The target is the 10 kDa chaperonin: MNFQPLNNLVLIDVEQKTEDKTKGGIIMTNVAKPDEGIAVAVGLGLKTPKGTRIPMTVKQGDKVKFTYHSVREIKVDNKTYYLTPETEIQGIIE

The starting antibody Fv, with its heavy chain (HC) and light chain (LC) each numbered sequentially: VH: QVQLQQSGAELVKPGASVKISCKASGYTFSKYFTNWVKQRPGKGLEWIGQIFARASFTNYNGKFKGKATLTADKSSSTAYMQFSSLTSEDSAVYFCARQDRKVQNALAYWGQGTTLTVSS VL: DIQMTQTTSSLSASLGDRVSISCRASQDIDKYLNWYQQKPDGTVKLLIHYADELLSGVPSRFSGSGFGTDYSLTITNLEQEDIATYFCQQVSSLSMTFGAGTKLEIK

Computed backbone of the complex, before any changes:
């Protein structure tokens, strides 16, 4: 992977859901907007005007809850990830 | 207690392939990155790559991309590293290590190492 | 990739001495630097993270310092158990890198 988030940005990987079948054999892909994922890369944090780095709360490997409408899609190595500032992450799960 | 138990030493010929295992216990394997590190005498430590089993996410040192392949089996809590087309430069001790999530992505727990010897 | 340089490959000191081990990064790593100890039997222990924060259970005679590209590990009151090789590691990028190590011997 060649993507390093800047500032307080977080790169999120969302696991693709398994296909669901309904009675009657119709296969429905789950297309619900994702709101959970894995922080697979994180920025170093924002700098203060004095040049001090504000450490990230989200760490690489954390499972995070986020607001879908605040994220941007980005492709890295033919895979789609979500990119959002840490401020748009609602929480870390477990 | 967190433990990483690696497979035993390997003696192989140039051109062969080898697969080294790292079995985790004492923690939820799928919640942590597992890293692999190469150590040759006098060459220090080289980071090979990492795998996050839950997402099947891998990240490689470019020097080892195409040389090493990282996989994991969540059901057995085991990470694997496979080398292909081995040469004498691949003779080294190989460590797996669990990346910590709370201590600045540091490698807090290490396996015992697996010695790989590639000789003709 | 960020190169980590430990220019001293080995050093020898007496029990009770104070030593410092240097580590230089090829670019600013903003204190995202860890220190590891590898004992002669091959076991590896994390000592310090974020340049200067000791892990729990690490003796207070170990300390870290530095910023930007220049970092050091200092050991005071050297004890026999401090015979080891010490490695620095940068974690400011996803492609982590280590120094070549500094072997500490006690005469």
């Amino acid at each position: 992977m060649n993507f390093q988030p800047l500032n307080n940005l977080v790169l999120i990987d969302v696991e693709q859901k398994t296909e669901d079948k309904t009675k009657g054999g119709i296969i429905m892909t789950n297309v619900a907007k994702p709101d959970e994922g894995i922080a697979v890369a994180v920025g170093l944090g924002l700098k203060t005007p004095k040049g001090t780095r504000i450490p990230m709360t989200v760490k690489q490997g954390d499972k995070v809850k986020f607001t879908y409408h605040s994220v941007r899609e980005i492709k890295v190595d033919n895979k789609t990830y979500y990119l959002t500032p840490e401020t748009e992450i609602q929480g870390i799960i477990e | 207690q967190v433990q990483l138990q690696q497979s035993g030493a390997e003696l192989v010929k140039p051109g062969a392939s080898v697969k080294i295992s790292c079995k985790a216990s004492g923690y939820t394997f799928s919640k942590y990155f597992t890293n692999w590190v190469k150590q040759r005498p006098g060459k220090g430590l080289e980071w090979i790559g990492q795998i996050f089993a839950r997402a099947s996410f891998t990240n490689y040192n470019g020097k080892f991309k195409g040389k090493a392949t990282l996989t994991a089996d969540k059901s057995s809590s085991t990470a694997y590293m496979q080398f292909s087309s081995l040469t004498s430069e691949d003779s080294a001790v190989y460590f797996c290590a669990r990346q910590d999530r709370k201590v600045q992505n540091a490698l807090a727990y290490w396996g015992q190492g697996t010695t790989l010897t590639v000789s003709s | 990739d960020i190169q980590m340089t430990q220019t001293t490959s080995s050093l020898s000191a007496s029990l009770g001495d104070r030593v410092s081990i240097s580590c230089r990064a090829s670019q600013d790593i903003d204190k995202y630097l860890n220190w590891y100890q590898q004992k002669p039997d091959g076991t590896v222990k994390l000592l310090i993270h974020y340049a200067d924060e000791l892990l729990s259970g690490v003796p207070s005679r170990f300390s870290g310092s530095g910023f930007g590209t220049d970092y050091s590990l200092t050991i005071t009151n050297l004890e026999q158990e401090d015979i080891a090789t010490y490695f620095c590691q940068q974690v400011s990028s996803l492609s982590m890198t280590f120094g070549a190590g500094t072997k500490l011997e006690i005469k």

All structures and binding effects described here are computed predictions, and none has been measured.

If LC S93→N went into the binder, would the complex with the target be more or less stable?

Prediction: About equally stable. In CDR-L3, serine only grazes target Q4, while the larger asparagine rests against it. The closer contact brings no evident benefit, so the starting design remains the current lead.

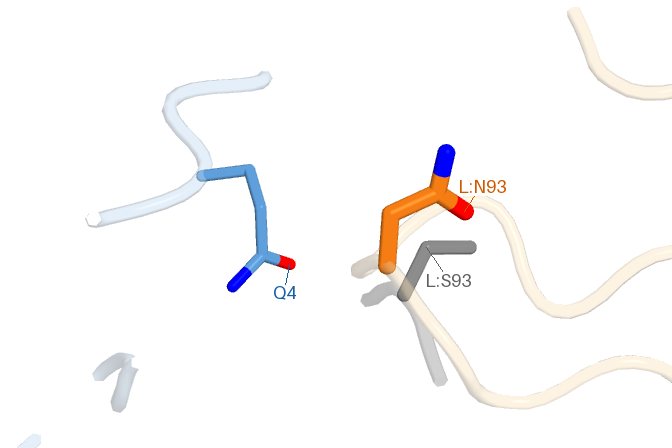
LC S93→N beside target Q4, with the old side chain in gray, the new one in orange and the target in blue. Throughout, dashed lines are the polar contacts of just the one model drawn; some don't hold up in repeat predictions, and the text doesn't count them.

Does HC F33→W damage binding to the target?

Prediction: It doesn't; binding holds steady. This CDR-H1 phenylalanine lies against target Q60 and G61. Tryptophan lies against Q60 and V40 and hydrogen-bonds to the V40 backbone. HC F52 and F57 also gain nonpolar contacts, but HC Q50 loses its hydrogen bond to target Q60. Gains and losses may cancel, and the substitution is not kept.

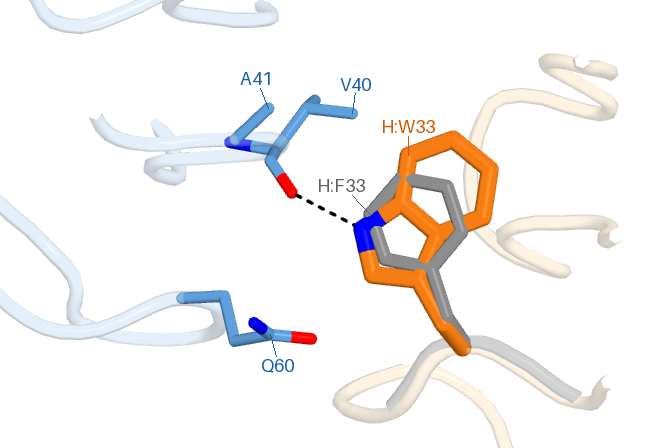
HC F33→W with target V40, A41 and Q60, the old binder overlaid on the new pose.

Does the mutant with HC F52→D and LC D30→S lose affinity for the target?

Prediction: No, affinity is preserved. In CDR-H2, aspartate gives up the ring's packing against target I38 and G61, while in CDR-L1, serine gives up a salt bridge to target R53. The bridge from HC R101 to target D62 also goes. New hydrogen bonds to the target backbone at M1, Q60 and G61 may compensate. The current lead stays.

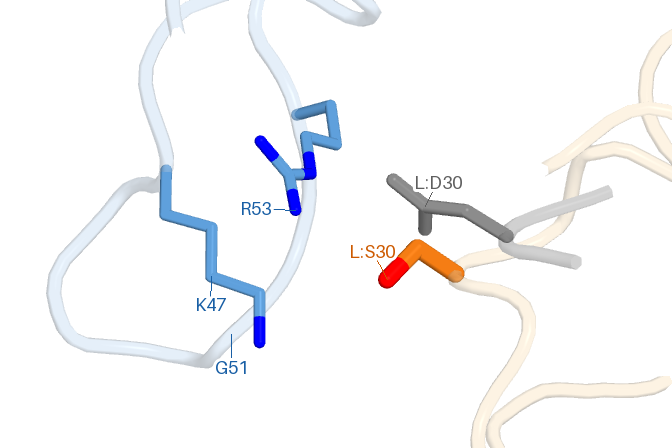
LC D30→S with target K47, G51 and R53.

What does HC T34→M do to complex formation?

Prediction: Complex formation is unaffected. Neither threonine nor methionine makes a lasting target contact from this CDR-H1 position, which fits the neutral result. Threonine stays.

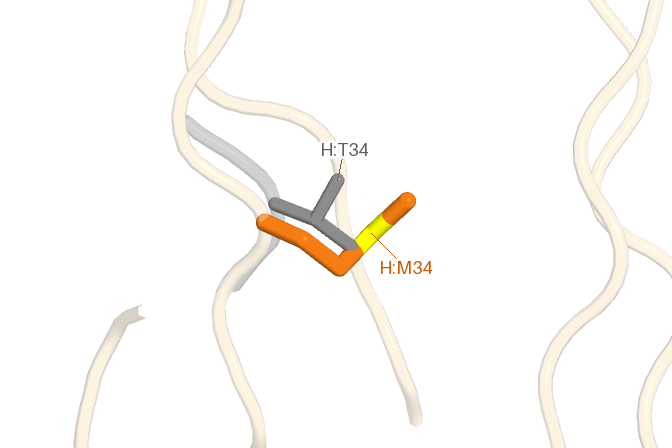
HC T34→M, with no target residue near enough to draw.

Are HC F57→I and HC R101→Y together expected to increase affinity?

Prediction: No; a large decrease is expected. In the current lead, HC F57 in CDR-H2 sits against target V40 and Y81, and HC R101 in CDR-H3 pairs with target D62. The mutant removes both that ring and that charge, but it cannot be placed reliably on the target, so its contacts offer no explanation. It is dropped.

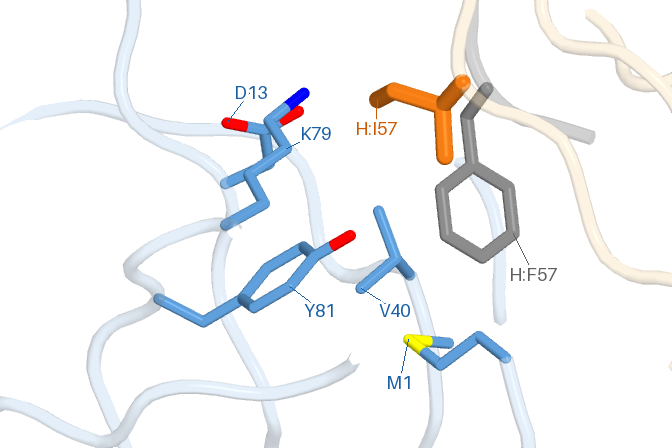
HC F57→I with target M1, D13, V40, K79 and Y81.

What verdict would you give HC A55→V for binding the target?

Prediction: Favourable; binding goes up. Alanine at this CDR-H2 position touches only target D13. Valine keeps that contact and also reaches target I38, already a partner of HC F52 and R54. Its two extra methyl groups probably bury more of this hydrophobic side chain. This mutant becomes the current lead.

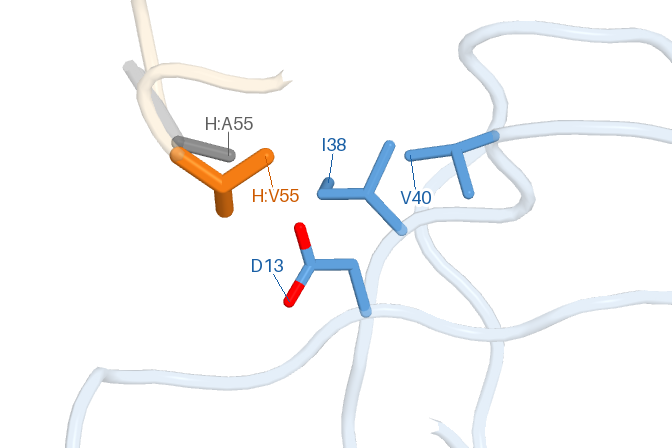
HC A55→V with target D13, I38 and V40.

If HC Q104→E and LC L94→F went into the binder, would the complex be more or less stable?

Prediction: Less stable. In CDR-H3, glutamine skims target V42 and G43, whereas glutamate forms a salt bridge with target K59. In CDR-L3, the current lead's leucine fits against target Q4 and A41, with a backbone hydrogen bond to Q4. Phenylalanine keeps the Q4 contacts but trades A41 for N2 and F3. Losing A41 may matter, though neither substitution is tested alone. Both are discarded.

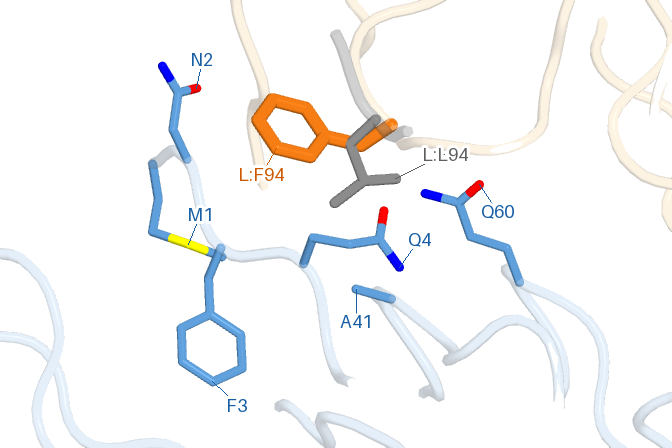
LC L94→F with target M1, N2, F3, Q4, A41 and Q60.

Do HC N59→D and HC R101→Q damage binding?

Prediction: They do; binding suffers. In CDR-H2, aspartate turns a glancing contact with target M1 and N2 into packing against M1 and a hydrogen bond to its backbone. Neutral glutamine, however, loses arginine's contact with target G61 and its salt bridge to D62. That loss plausibly outweighs the gain, and the current lead stands.

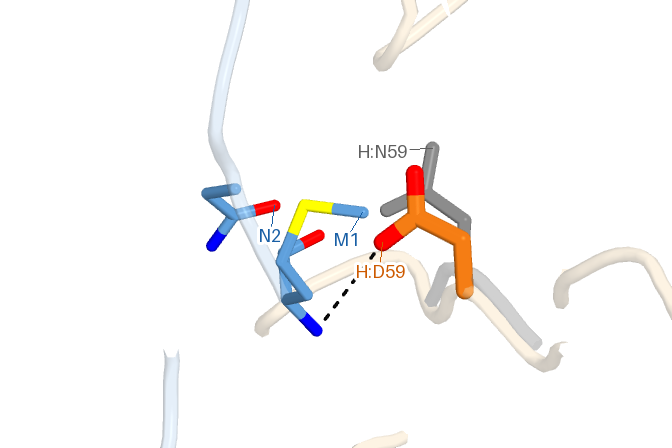
HC N59→D with target M1 and N2.

Does the mutant with HC F57→L and LC L94→V lose affinity?

Prediction: Yes, much affinity is lost. HC L57 touches target M1 and V40 but misses Y81, the phenylalanine's aromatic partner. The shorter LC V94 keeps the backbone hydrogen bond but no longer packs against target Q4 or A41, and HC F33 loses contact with target V40. Thinner packing across both chains is a likely cause. Neither substitution is kept.

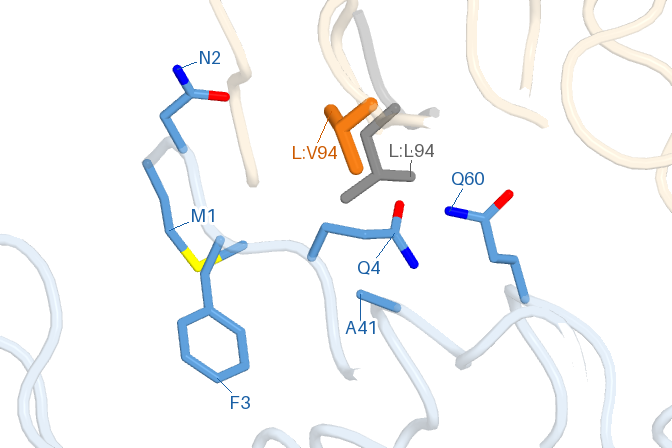
LC L94→V with target M1, N2, F3, Q4, A41 and Q60.

How do HC N59→Y and LC D30→R affect complex formation?

Prediction: Complex formation is disfavoured. Tyrosine settles against target N2 and F3, where asparagine makes little contact, and the HC backbone gains hydrogen bonds to target N2 and K79. But arginine replaces the salt bridge to target R53 with two neighbouring positive charges. Their repulsion may outweigh the added contacts, and the mutant is set aside.

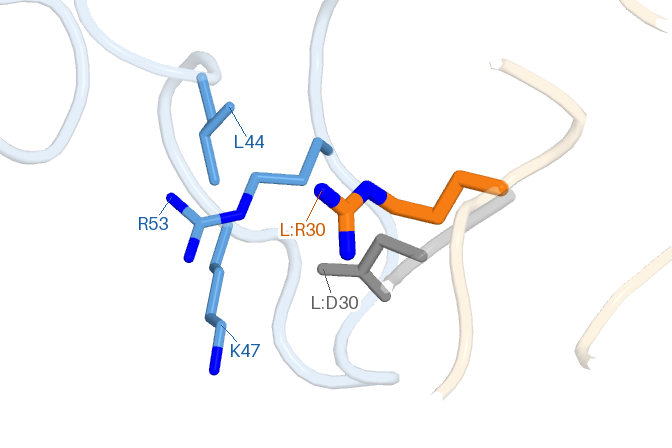
LC D30→R with target L44, K47 and R53.

Are HC V55→I and LC S95→L expected to increase affinity?

Prediction: No; no change is expected. Isoleucine keeps valine's contacts with target D13 and I38 and adds E15, while HC F33 loses target V40. In CDR-L3, neither serine nor leucine engages the target steadily. The slightly larger HC side chain seems tolerated, but the current lead stays.

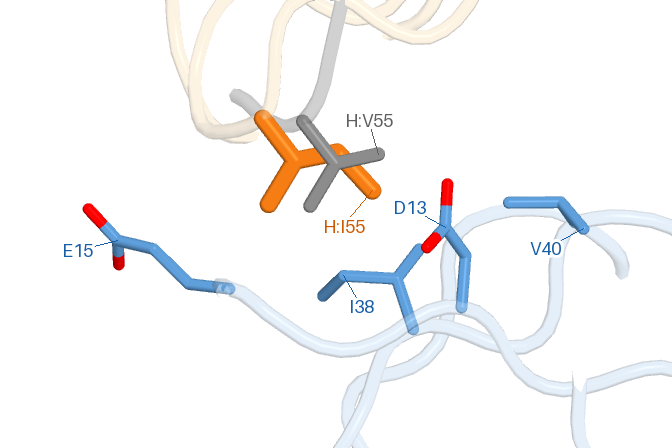
HC V55→I with target D13, E15, I38 and V40.

What verdict would you give LC S95→L on its own?

Prediction: Neutral; binding is flat. Serine has no lasting target contact, and leucine merely brushes target M1, probably burying too little surface to matter. It is not carried forward.

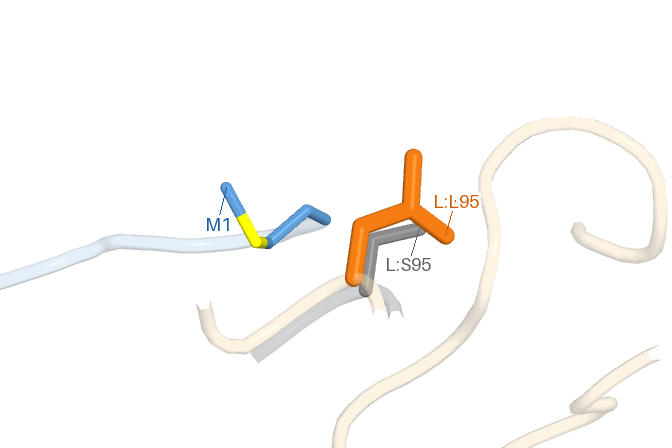
LC S95→L with target M1.

If HC F52→W went into the binder, would the complex be more or less stable?

Prediction: Far less stable. Phenylalanine fits against target I38 and G61. Tryptophan contacts I38 and V40 and hydrogen-bonds to D13, and the binder shifts. HC R54 gains a salt bridge to target D13, but HC V55 loses target I38, HC R101 loses target D62, and LC Y32 loses its packing against target L44. The larger ring appears to pry the interface out of register, so phenylalanine stays.

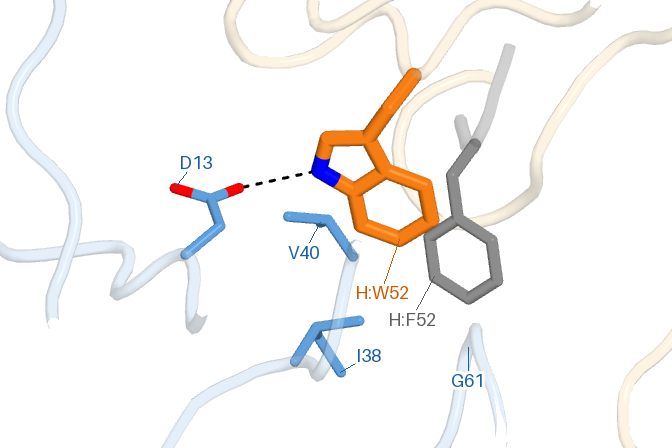
HC F52→W with target D13, I38, V40 and G61.

Do HC V55→F and LC S93→D damage binding?

Prediction: They do; binding suffers badly. Phenylalanine adds target V14 and E15 to valine's contacts with D13 and I38, while aspartate loses serine's faint touch on target Q4. Although a few contacts form elsewhere, LC L94 loses its backbone hydrogen bond to target Q4. Either the ring's bulk or the new charge could be responsible, and both substitutions are dropped.

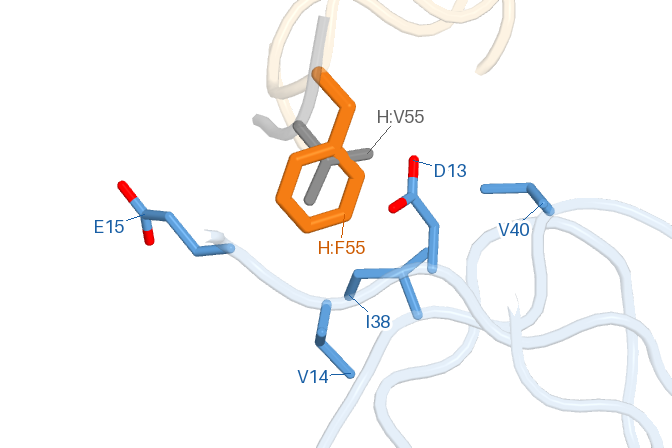
HC V55→F with target D13, V14, E15, I38 and V40.

Does the mutant with HC R101→N and LC L94→I lose affinity?

Prediction: Yes, affinity is lost. Short, uncharged asparagine only skims target K59 and Q60, forfeiting arginine's hold on G61 and D62. Isoleucine retains the backbone hydrogen bond to target Q4 but leans on N2 instead of Q4 and A41. Either loss could explain the decline, and the current lead is unchanged.

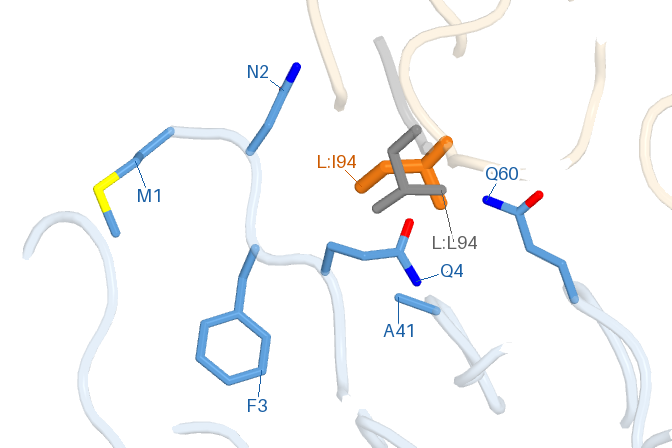
LC L94→I with target M1, N2, F3, Q4, A41 and Q60.

What do LC Y32→F and LC S95→Q do to complex formation?

Prediction: Complex formation is favoured. In CDR-L1, tyrosine rests on target L44 and hydrogen-bonds to its backbone. Phenylalanine lacks the hydroxyl for that bond but lies against both L44 and R53. Glutamine just reaches target M1 and N2, where serine has no steady contact. The ring's extra packing may repay the lost bond, though the two effects are not separated. Both substitutions join HC V55 in the current lead.

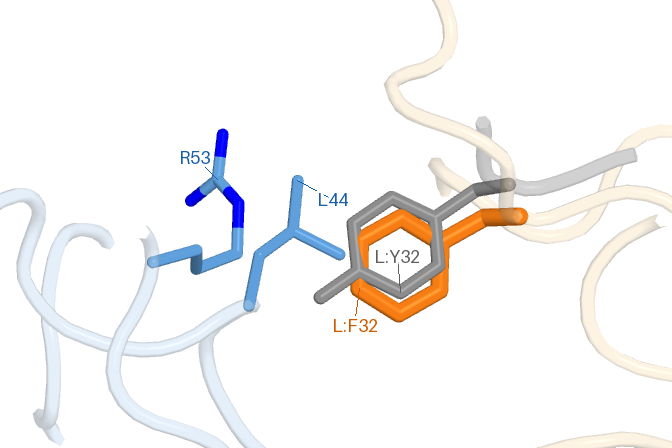
LC Y32→F with target L44 and R53.

Are HC S56→L and HC F57→L expected to increase affinity?

Prediction: No; a large decrease is expected. HC L56 loses serine's light touch on target K79, and HC L57 keeps only target V40 of the ring's partners M1, V40 and Y81. Nearby, HC R54 and V55 lose packing against target E15, and V55 also against target D13. CDR-H2 seems to loosen more than a new salt bridge from LC D30 to target K47 can offset. The mutant is discarded.

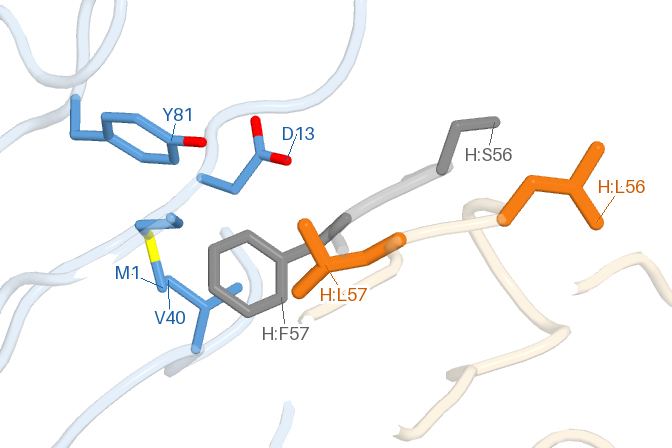
HC S56→L and HC F57→L with target M1, D13, V40 and Y81.

What verdict would you give HC F57→A with HC N105→D?

Prediction: Unfavourable; binding goes down sharply. Alanine removes the ring that covers target M1, V40 and Y81, and aspartate adds a charge where the CDR-H3 asparagine grazes target Q60. The mutant's position on the target is too uncertain to read new contacts, so blaming the missing ring is only an inference. The current lead stays.

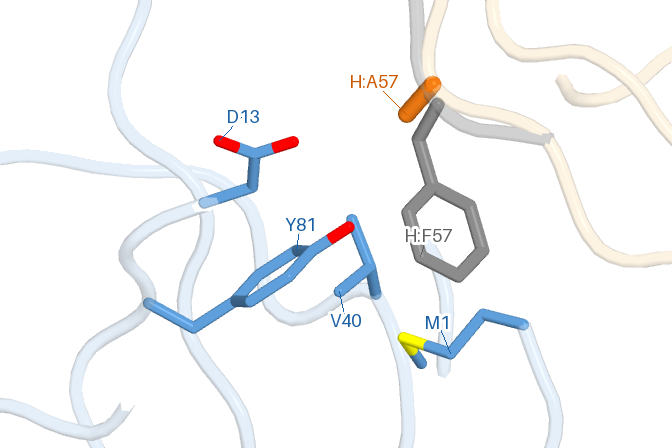
HC F57→A with target M1, D13, V40 and Y81, the mutant overlaid on the earlier design's pose.

The best design overall carries HC A55→V, LC Y32→F and LC S95→Q. It is predicted to bind far better than the start, with moderate confidence in its modelled interface: VH: QVQLQQSGAELVKPGASVKISCKASGYTFSKYFTNWVKQRPGKGLEWIGQIFARVSFTNYNGKFKGKATLTADKSSSTAYMQFSSLTSEDSAVYFCARQDRKVQNALAYWGQGTTLTVSS VL: DIQMTQTTSSLSASLGDRVSISCRASQDIDKFLNWYQQKPDGTVKLLIHYADELLSGVPSRFSGSGFGTDYSLTITNLEQEDIATYFCQQVSSLQMTFGAGTKLEIK

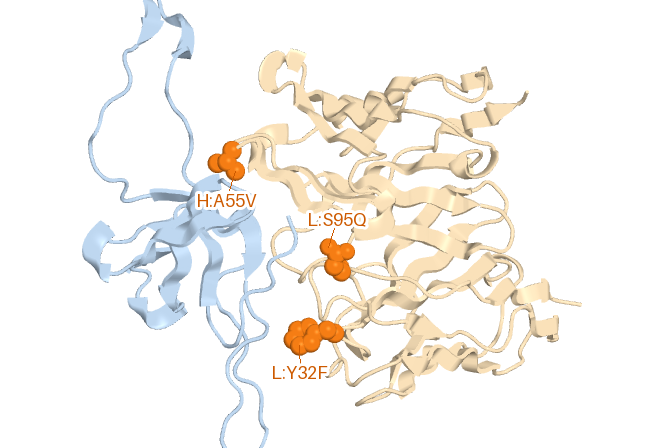
The whole final complex, with the target in pale blue, the binder in pale orange and the substituted side chains as orange spheres.

Against this target, the predictions favour closely fitted hydrophobic side chains over the strand residues I38, V40 and Y81. HC 55 does best with valine and tolerates isoleucine. Phenylalanine is favoured at HC 57, since every mutant replacing it fares far worse, although each carries a second substitution. Phenylalanine also suits HC 33, HC 52 and, alongside LC Q95, LC 32. At LC 94, leucine is the only residue tried that packs against target A41.

Around this core, the predictions favour HC Q50 and Q99 hydrogen-bonding to target Q60, HC R101 facing target D62, and LC D30 facing target R53, though one mutant loses both salt bridges at no net cost. The final model also pairs HC R54 with target E15 and framework HC K65 with target D77.

The predictions argue against tryptophan at HC 52 and, from paired substitutions only, against a bulky ring at HC 55, aliphatic residues at HC 57, uncharged residues at HC 101, replacing LC L94, and a positive charge at LC 30. Added contacts often bring no predicted gain when they displace existing ones.